How does a small helical protein grip a surface made largely of alanine, leucine and proline, with charged side chains scattered along it? It must cover nonpolar patches closely without stranding polar groups away from water. The target here is a hemerythrin family protein from Betaproteobacteria, possibly just one domain of it, and the binder is a 94-residue minibinder with three helices. All structures and binding effects described are model predictions, and experiments might show something different.

Target sequence: MALQWRNALGVGNEMIDNDHKKLFALINEVEVALSGDNPVAEALVAIDGLATYTQEHFFREESIMINLRYVKFDHHKNAHRQLIAQLDAAAAPVRQLRAAQARGEATMIPPEAKAALIALLRHWLLDHILKEDMRLKSLHLQNMKGPGSHDLCR

Starting binder: DEEREAFKSGAKFFLQLLKAIYDTSGKDDENIDNYEEEFDSEEDFEEFKEANREVKEELEALKKSMKKAIKSFLKKLKDPGMLEKLKRLLKELQ

This is the structural model for those sequences.
């Protein structure tokens, strides 16, 4: 079941909210890949795309936090490192299957494991937004309303 | 044989994912109600809570399905070391 974007998930920064929408779409691409003709190879490509985009998204968030002198920056950056490690841990079994296939070994992905991987990725994204990114909501509003800026909520 | 090799790959895949799920969702979290002030309105907060609840319920249902699938794999797996690791993990997740 595809995860749907909801306006309540917004953190008040257009660039960051667009990143989150793209991350939702990338997670859905992993699900589609797992249902395809070459599920291990296609899922790995999709997961690598998700990982790359996640790193780019975290870089943008961290840049904003630095520019606005966010007092909890070190905590938030450490949370980003943990989230990258969690994503790598979820991807590792797919990489191992791909390597095994390249060696000519017999492999399988149990159907329940496919569903669990997607649910884990969805939980991973929502948990990050709730626990870390919503805390930046006032910071993002201040960034939009700085000197010479107009109010984006209008 | 090929069938045994495929079952070993599936069991390893299950073990790694189940551990990742446990590590991600096994901690005590703050009450989500503590986050209400981060939202522009009560309506937005309730909508976020519903989305979060749906994903958590899906994940919990899949934990149960995975435990059932692992038990089925245990009946077919002829690797005592892997069997003991899977049994221990299942007991820890009770």

Substituted residues always belong to the binder, and the partners they touch belong to the target. Each variant is compared with the current lead, initially the starting binder.

What does Asp29 to Ser do? Asp29 lies in the loop after helix 1 and has no lasting contact with the target. The calculation is indifferent, and the lead stays. Serine finds no partner either, so the charge here probably matters little.

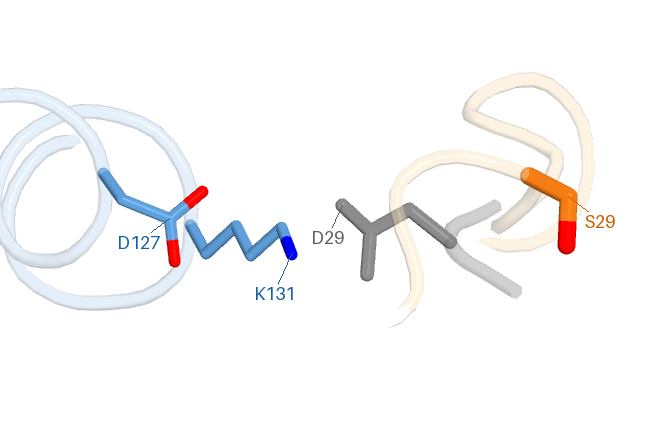
Asp29 to Ser near the target's Asp127 and Lys131, with the old side chain gray, the new one orange and target residues blue. In every panel, a dashed line is a polar contact in that particular model; a bond that most other predictions lack is treated as absent in the text.

How does helix 1 respond to Glu5 to Gln, Phe14 to His and Leu17 to Asn together? Glu5 lies against Glu105 and Ala106, Phe14 covers Pro110, Glu112 and Ala113, and Leu17 meets Ala113 and Leu117. This variant is disfavored by the calculation. His14 keeps the same partners, but Gln5 and Asn17 only graze the target, and the binder's Ser9 loses its hold on the target's Thr107 and Met108. A polar amide facing a nonpolar patch at position 17 is a plausible cost, though the three effects cannot be separated.

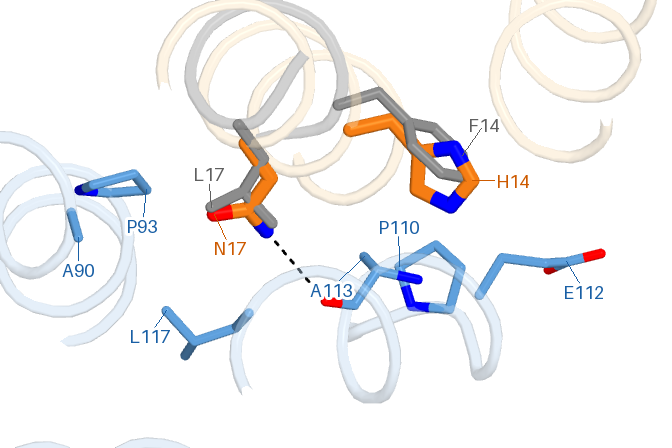
Leu17 to Asn and Phe14 to His, with the target's Ala90, Pro93, Pro110, Glu112, Ala113 and Leu117.

What about Glu47 to Thr, in helix 3? Glu47 rests against Arg6 and Ala8 and makes a backbone hydrogen bond to Arg6. The calculation favors the substitution, and this variant becomes the current lead. Thr47 merely brushes Ala8. Elsewhere, the binder's Thr24 gains a hydrogen bond to the target's Trp124, while its Glu30 loses a salt bridge to Arg135. The local contacts do not explain the gain.

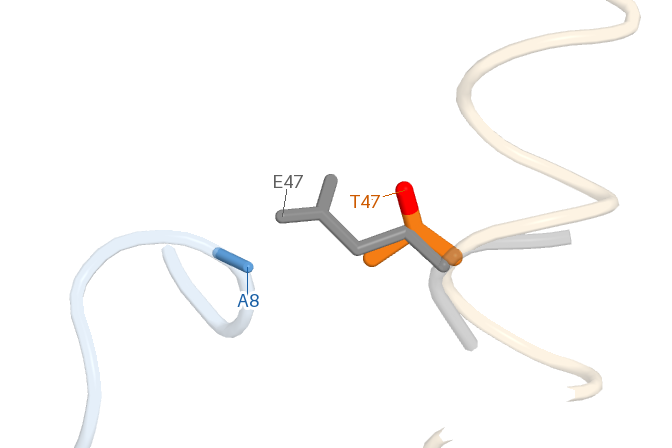
Glu47 to Thr beside the target's Ala8, with the old binder laid onto the new pose.

Can helix 1 take Ser9 to Leu? The serine touches Thr107 and hydrogen-bonds to the backbone of Met108, both in a target loop. The variant is strongly disfavored by the calculation. The binder settles differently, and its new leucine makes only glancing contact with Leu97, Ala100, Glu105 and Ala106. Leucine has no hydroxyl, and in this setting it apparently gains too little nonpolar contact to replace the lost bond.

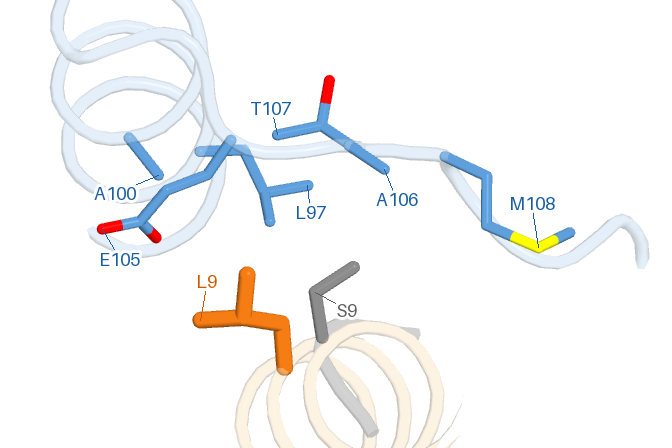
Ser9 to Leu, with the target's Leu97, Ala100 and Glu105 through Met108.

What follows from introducing large aromatics with Leu17 to Trp, Phe48 to Trp and Glu58 to Tyr? In the current lead, Leu17 contacts Leu117, while in helix 3 Phe48 contacts Leu130 and Glu58 skims Leu3. The calculation disfavors this set by a wide margin. Trp17 spreads from Ala90 to Leu117, Trp48 reaches Met134, each hydrogen-bonds to the target backbone, and Tyr58 meets Leu126. Yet the binder's Ser9 loses its bond to Met108, and its Phe13 leaves Val94. The added bulk may unseat neighboring contacts, although no single substitution can be blamed.

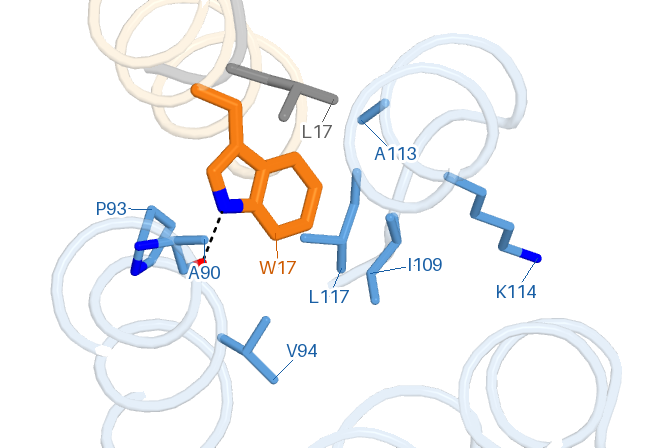
Leu17 to Trp among the target's Ala90, Pro93, Val94, Ala113 and Leu117.

Does shortening an acid matter, as in Glu38 to Asp? Glu38, in helix 2, forms a salt bridge with Lys72. The shorter version is disfavored by the calculation. Asp38 keeps that bridge and adds one to Arg135, while the binder's Thr24 exchanges its bond to Trp124 for contact with Gln86. These changes offer no clear explanation, but an extra charge pair need not improve predicted binding.

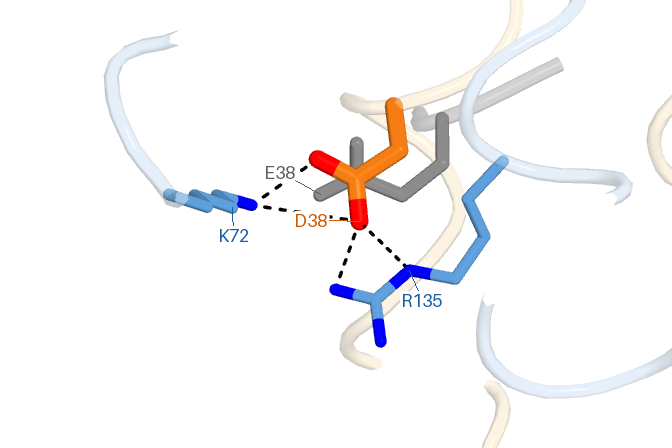
Glu38 to Asp, with the target's Lys72 and Arg135.

How do Ala6 to Phe, Glu38 to Leu and Glu58 to Asp fare together? Ala6, in helix 1, nestles against Ala106, Thr107 and Met108, Glu38 pairs with Lys72, and Glu58 skims Leu3. The calculation disfavors the combination. Phe6 retains only Met108, Leu38 gives up the salt bridge to lie against Met134 and Arg135, and Asp58 grazes Met1. A ring may be too large to fit the loop as alanine does, but that effect is not isolated.

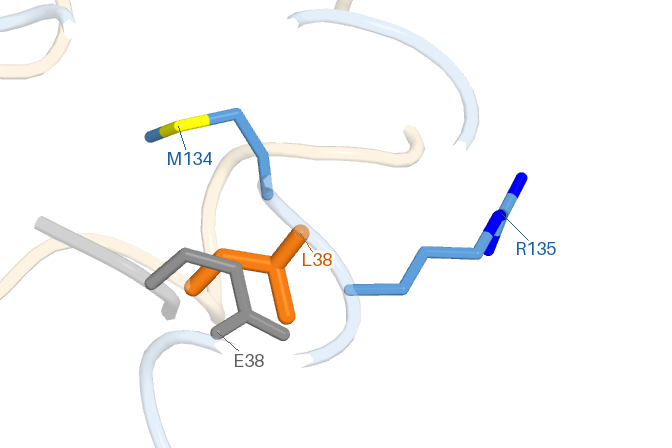
Glu38 to Leu beside the target's Met134 and Arg135, with the old binder laid onto the new pose.

What happens with Phe13 to Asp? This helix 1 ring sits among Pro93, Val94, Leu97, Ile109 and Ala113. The substitution is heavily disfavored by the calculation. Aspartate keeps only Pro93, the binder moves, and its Ala6 and Gln16 lose contacts as well. A short, charged side chain cannot fill a hydrophobic pocket and is costly to strip of water, so the ring probably serves as an anchor.

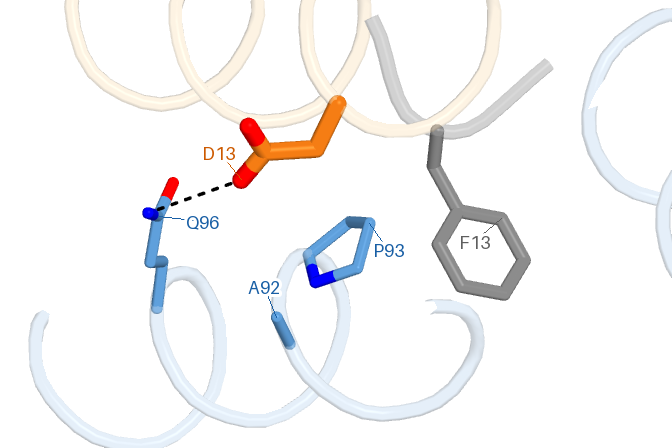
Phe13 to Asp near the target's Ala92, Pro93 and Gln96, with the old binder laid onto the new pose.

How does Phe48 to Ile compare? The ring it replaces leans on Leu130. The calculation has no real preference, so the lead is unchanged. The binder repositions, and isoleucine meets the target's Arg6, Ala8 and Leu9 instead. Contacts gained along helix 1 may offset those lost along helix 3, and this position seems to accept a nonaromatic hydrophobe.

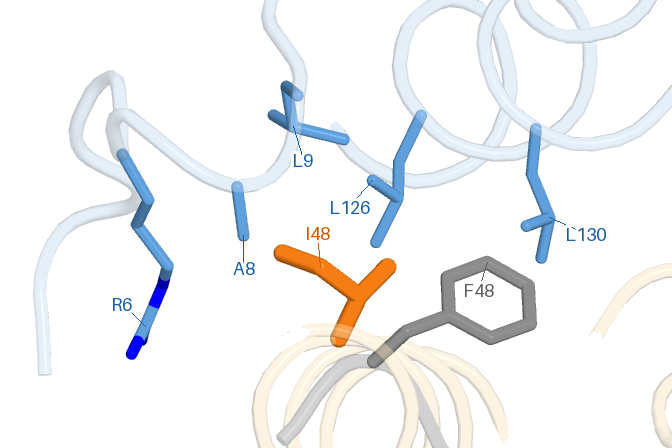
Phe48 to Ile, with the target's Arg6, Ala8, Leu9, Leu126 and Leu130 and the old binder laid onto the new pose.

What comes of combining Phe14 to Met, Thr24 to Ser and Glu38 to Tyr? Phe14 touches Glu112 and Ala113. Thr24, farther along helix 1, contacts Leu120 and His123 and bonds to Trp124, while Glu38 pairs with Lys72. This variant is favored by the calculation, and all three substitutions pass into the current lead alongside Thr47. In an altered pose, Met14 meets Pro110, Ser24 meets Gln86, and Tyr38 lies against Met134 and Arg135 with a backbone hydrogen bond to Lys137. The binder's Ile32 and Tyr35 also close onto the target's Leu130. Better seating of helix 2 may be the reason, but credit belongs to the set, especially as Leu38 reached similar partners in a disfavored variant.

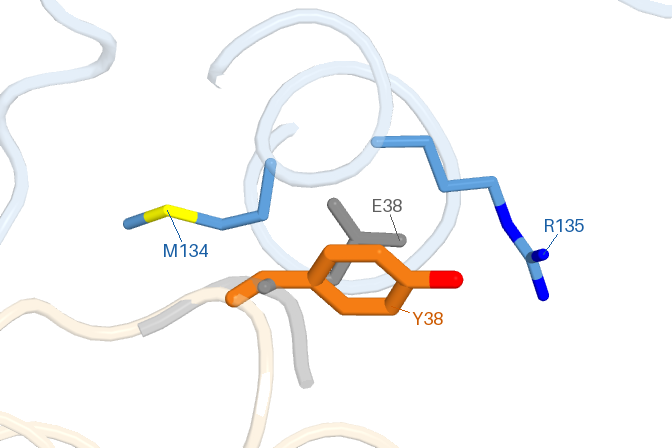
Glu38 to Tyr beside the target's Met134 and Arg135, with the old binder laid onto the new pose.

Does removing a charge with Asp23 to Asn register? Asp23 is in helix 1 and has no regular partner on the target. The variant is neither favored nor disfavored, and it is not kept. Asparagine is equally unengaged, as expected for a position that probably faces water.

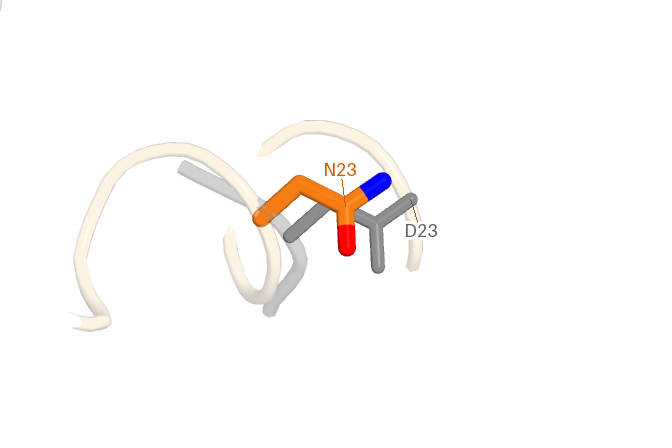
Asp23 to Asn, with no target residue close enough to be drawn.

What does Glu5 to Gln do by itself? Glu5 lies against Ala106 and the similarly charged Glu105. The calculation rates the two about equally, and Glu5 stays. Glutamine keeps both partners and adds a hydrogen bond to the backbone of Ala106. Any repulsion at this edge therefore seems minor, and the earlier setback involving Gln5 more likely came from its companions, although the lead has since changed.

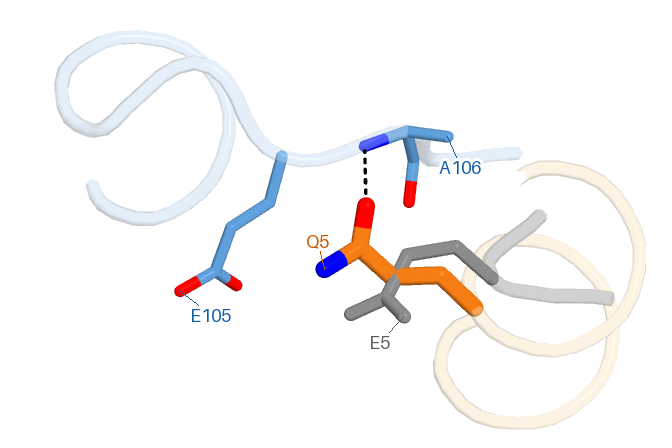
Glu5 to Gln, with the target's Glu105 and Ala106.

Where do Glu5 to Met, Gly10 to Asp and Asp28 to Ser take the design? Glu5 contacts Glu105 and Ala106, Gly10 in helix 1 sits just within reach of Met108 and Pro110, and the loop residue Asp28 brushes Lys131. Together they are sharply disfavored by the calculation. All three replacements touch the target only lightly, and the binder's Ala6 and Ser9 lose contacts with the target loop from Ala106 to Met108. A charged side chain where glycine left room could push that loop away, though Met5 may also contribute.

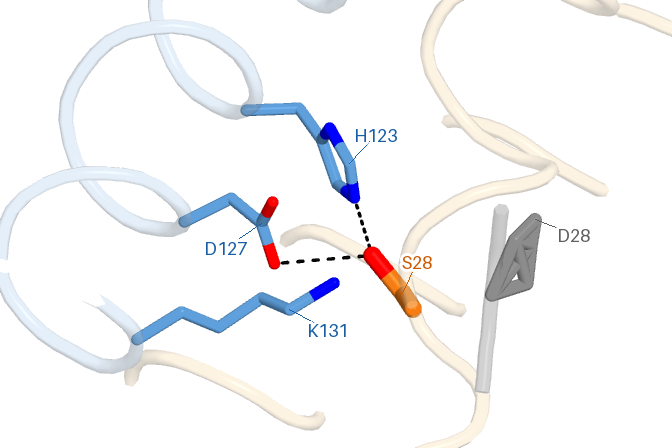
Asp28 to Ser near the target's His123, Asp127 and Lys131.

What is the effect of Phe13 to Tyr with Asp44 to Arg and Lys56 to Ile? Phe13 occupies its hydrophobic pocket, while in helix 3 Asp44 touches Ala8 and Lys56 touches His123. The calculation strongly disfavors this variant. The binder rearranges, with Tyr13 moving out to Gln96, Leu97 and Ala100, Arg44 losing touch with the target and Ile56 just reaching Leu130. The binder's Ser9 also loses its bond to Met108. Displacement of the anchor probably hurts, but any of the three substitutions could be its cause.

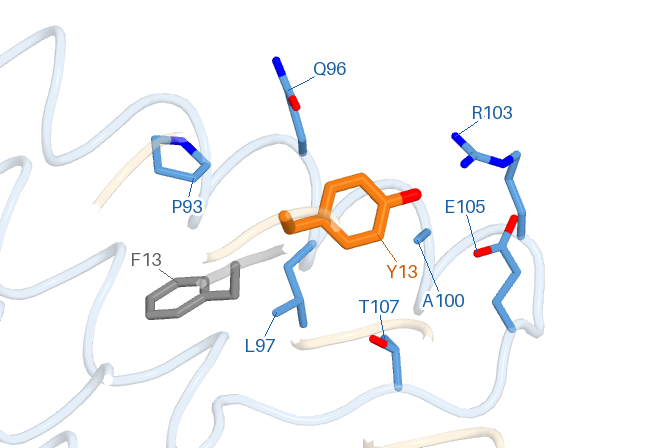
Phe13 to Tyr, with the target's Pro93, Gln96, Leu97, Ala100, Arg103, Glu105 and Thr107.

What does a ring in the loop do, with Asp28 to Tyr? The aspartate has only slight contact with Lys131. The calculation sees little difference, and the lead is retained. Tyrosine likewise only brushes Lys131, which suggests that this position is too peripheral for size or charge to count for much.

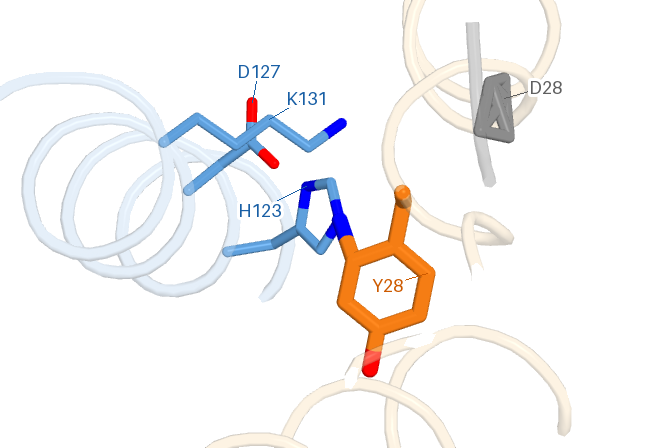
Asp28 to Tyr near the target's His123, Asp127 and Lys131.

How is Ile21 to Phe received? Ile21, in helix 1, rests on Leu120. The substitution is disfavored by the calculation. Phenylalanine keeps Leu120 and adds Ala116, so lost contacts do not account for the result. A rigid ring may simply fit this space less comfortably than a branched chain.

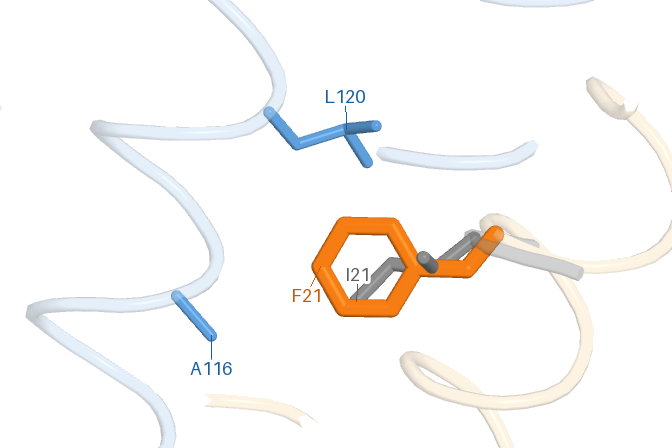
Ile21 to Phe, with the target's Ala116 and Leu120.

What happens when Ser9 to Leu and Phe13 to Tyr are joined by Leu62 to Arg? Ser9 holds Thr107 and the Met108 backbone, Phe13 fills its pocket, and Leu62 in helix 3 covers Ala115 and Ala116. The calculation puts this variant about level with the current lead, which stays. The binder's Leu9 now rests properly against Leu97, Tyr13 remains in the pocket and adds Pro110, and Arg62 extends to Ala119. Tyrosine can thus fit here, and new nonpolar contact may make up for the missing serine bond. Both Leu9 and Tyr13 appeared in strongly disfavored variants, so their effects seem to depend on the surrounding sequence and pose.

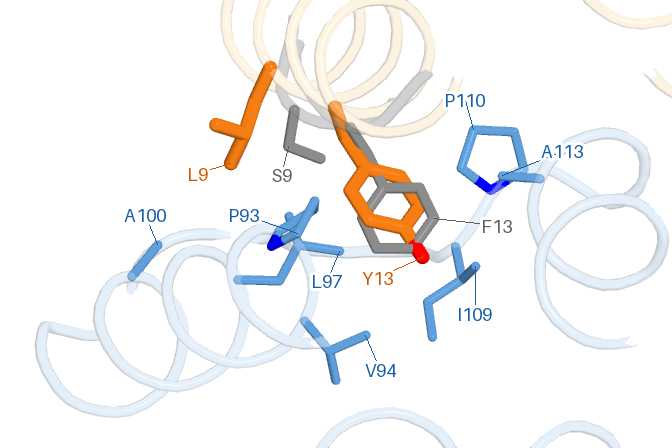
Phe13 to Tyr and Ser9 to Leu, with the target's Pro93, Val94, Leu97, Ala100, Ile109, Pro110 and Ala113.

The best design overall carries Phe14 to Met, Thr24 to Ser, Glu38 to Tyr and Glu47 to Thr. The calculation favors it far above the starting binder, and its interface is predicted with confidence.

Final binder: DEEREAFKSGAKFMLQLLKAIYDSSGKDDENIDNYEEYFDSEEDFETFKEANREVKEELEALKKSMKKAIKSFLKKLKDPGMLEKLKRLLKELQ

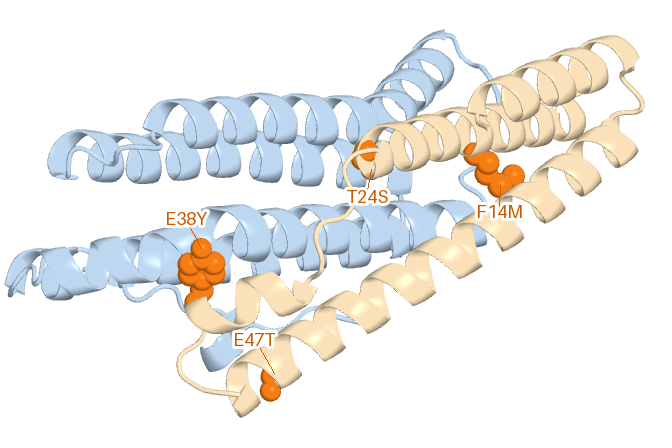
The whole final complex, with the target pale blue, the binder pale orange and the side chains that differ from the start as orange spheres.

For this target, the predictions favor an aromatic residue at binder position 13, seated among the target's Pro93, Val94, Leu97, Ile109 and Ala113. Nearby, the binder's small Ala6, Ser9 and Gly10 suit the target loop around Met108, and replacing the serine appears to need compensating contact. Medium-sized aliphatic residues at binder positions 17 and 21 cover the target's Leu117 and Leu120.

Farther along, the predictions favor nonpolar cover for the target's Leu130 and Met134, supplied by the binder's Ile32, Tyr35, Phe39 and Phe48, with isoleucine tolerated at 48. The binder's Val55, Leu59, Leu62 and Met66 line the target helix from Glu112 to Leu126, though most were never varied. Thr47 is favored by itself, and Met14, Ser24 and Tyr38 as a group, while binder positions 23, 28 and 29 appear permissive. The predictions advise against an acid in the pocket at 13, phenylalanine at 21 and aspartate at 38, and against adding bulk or salt bridges on the assumption that more contact means a better fit.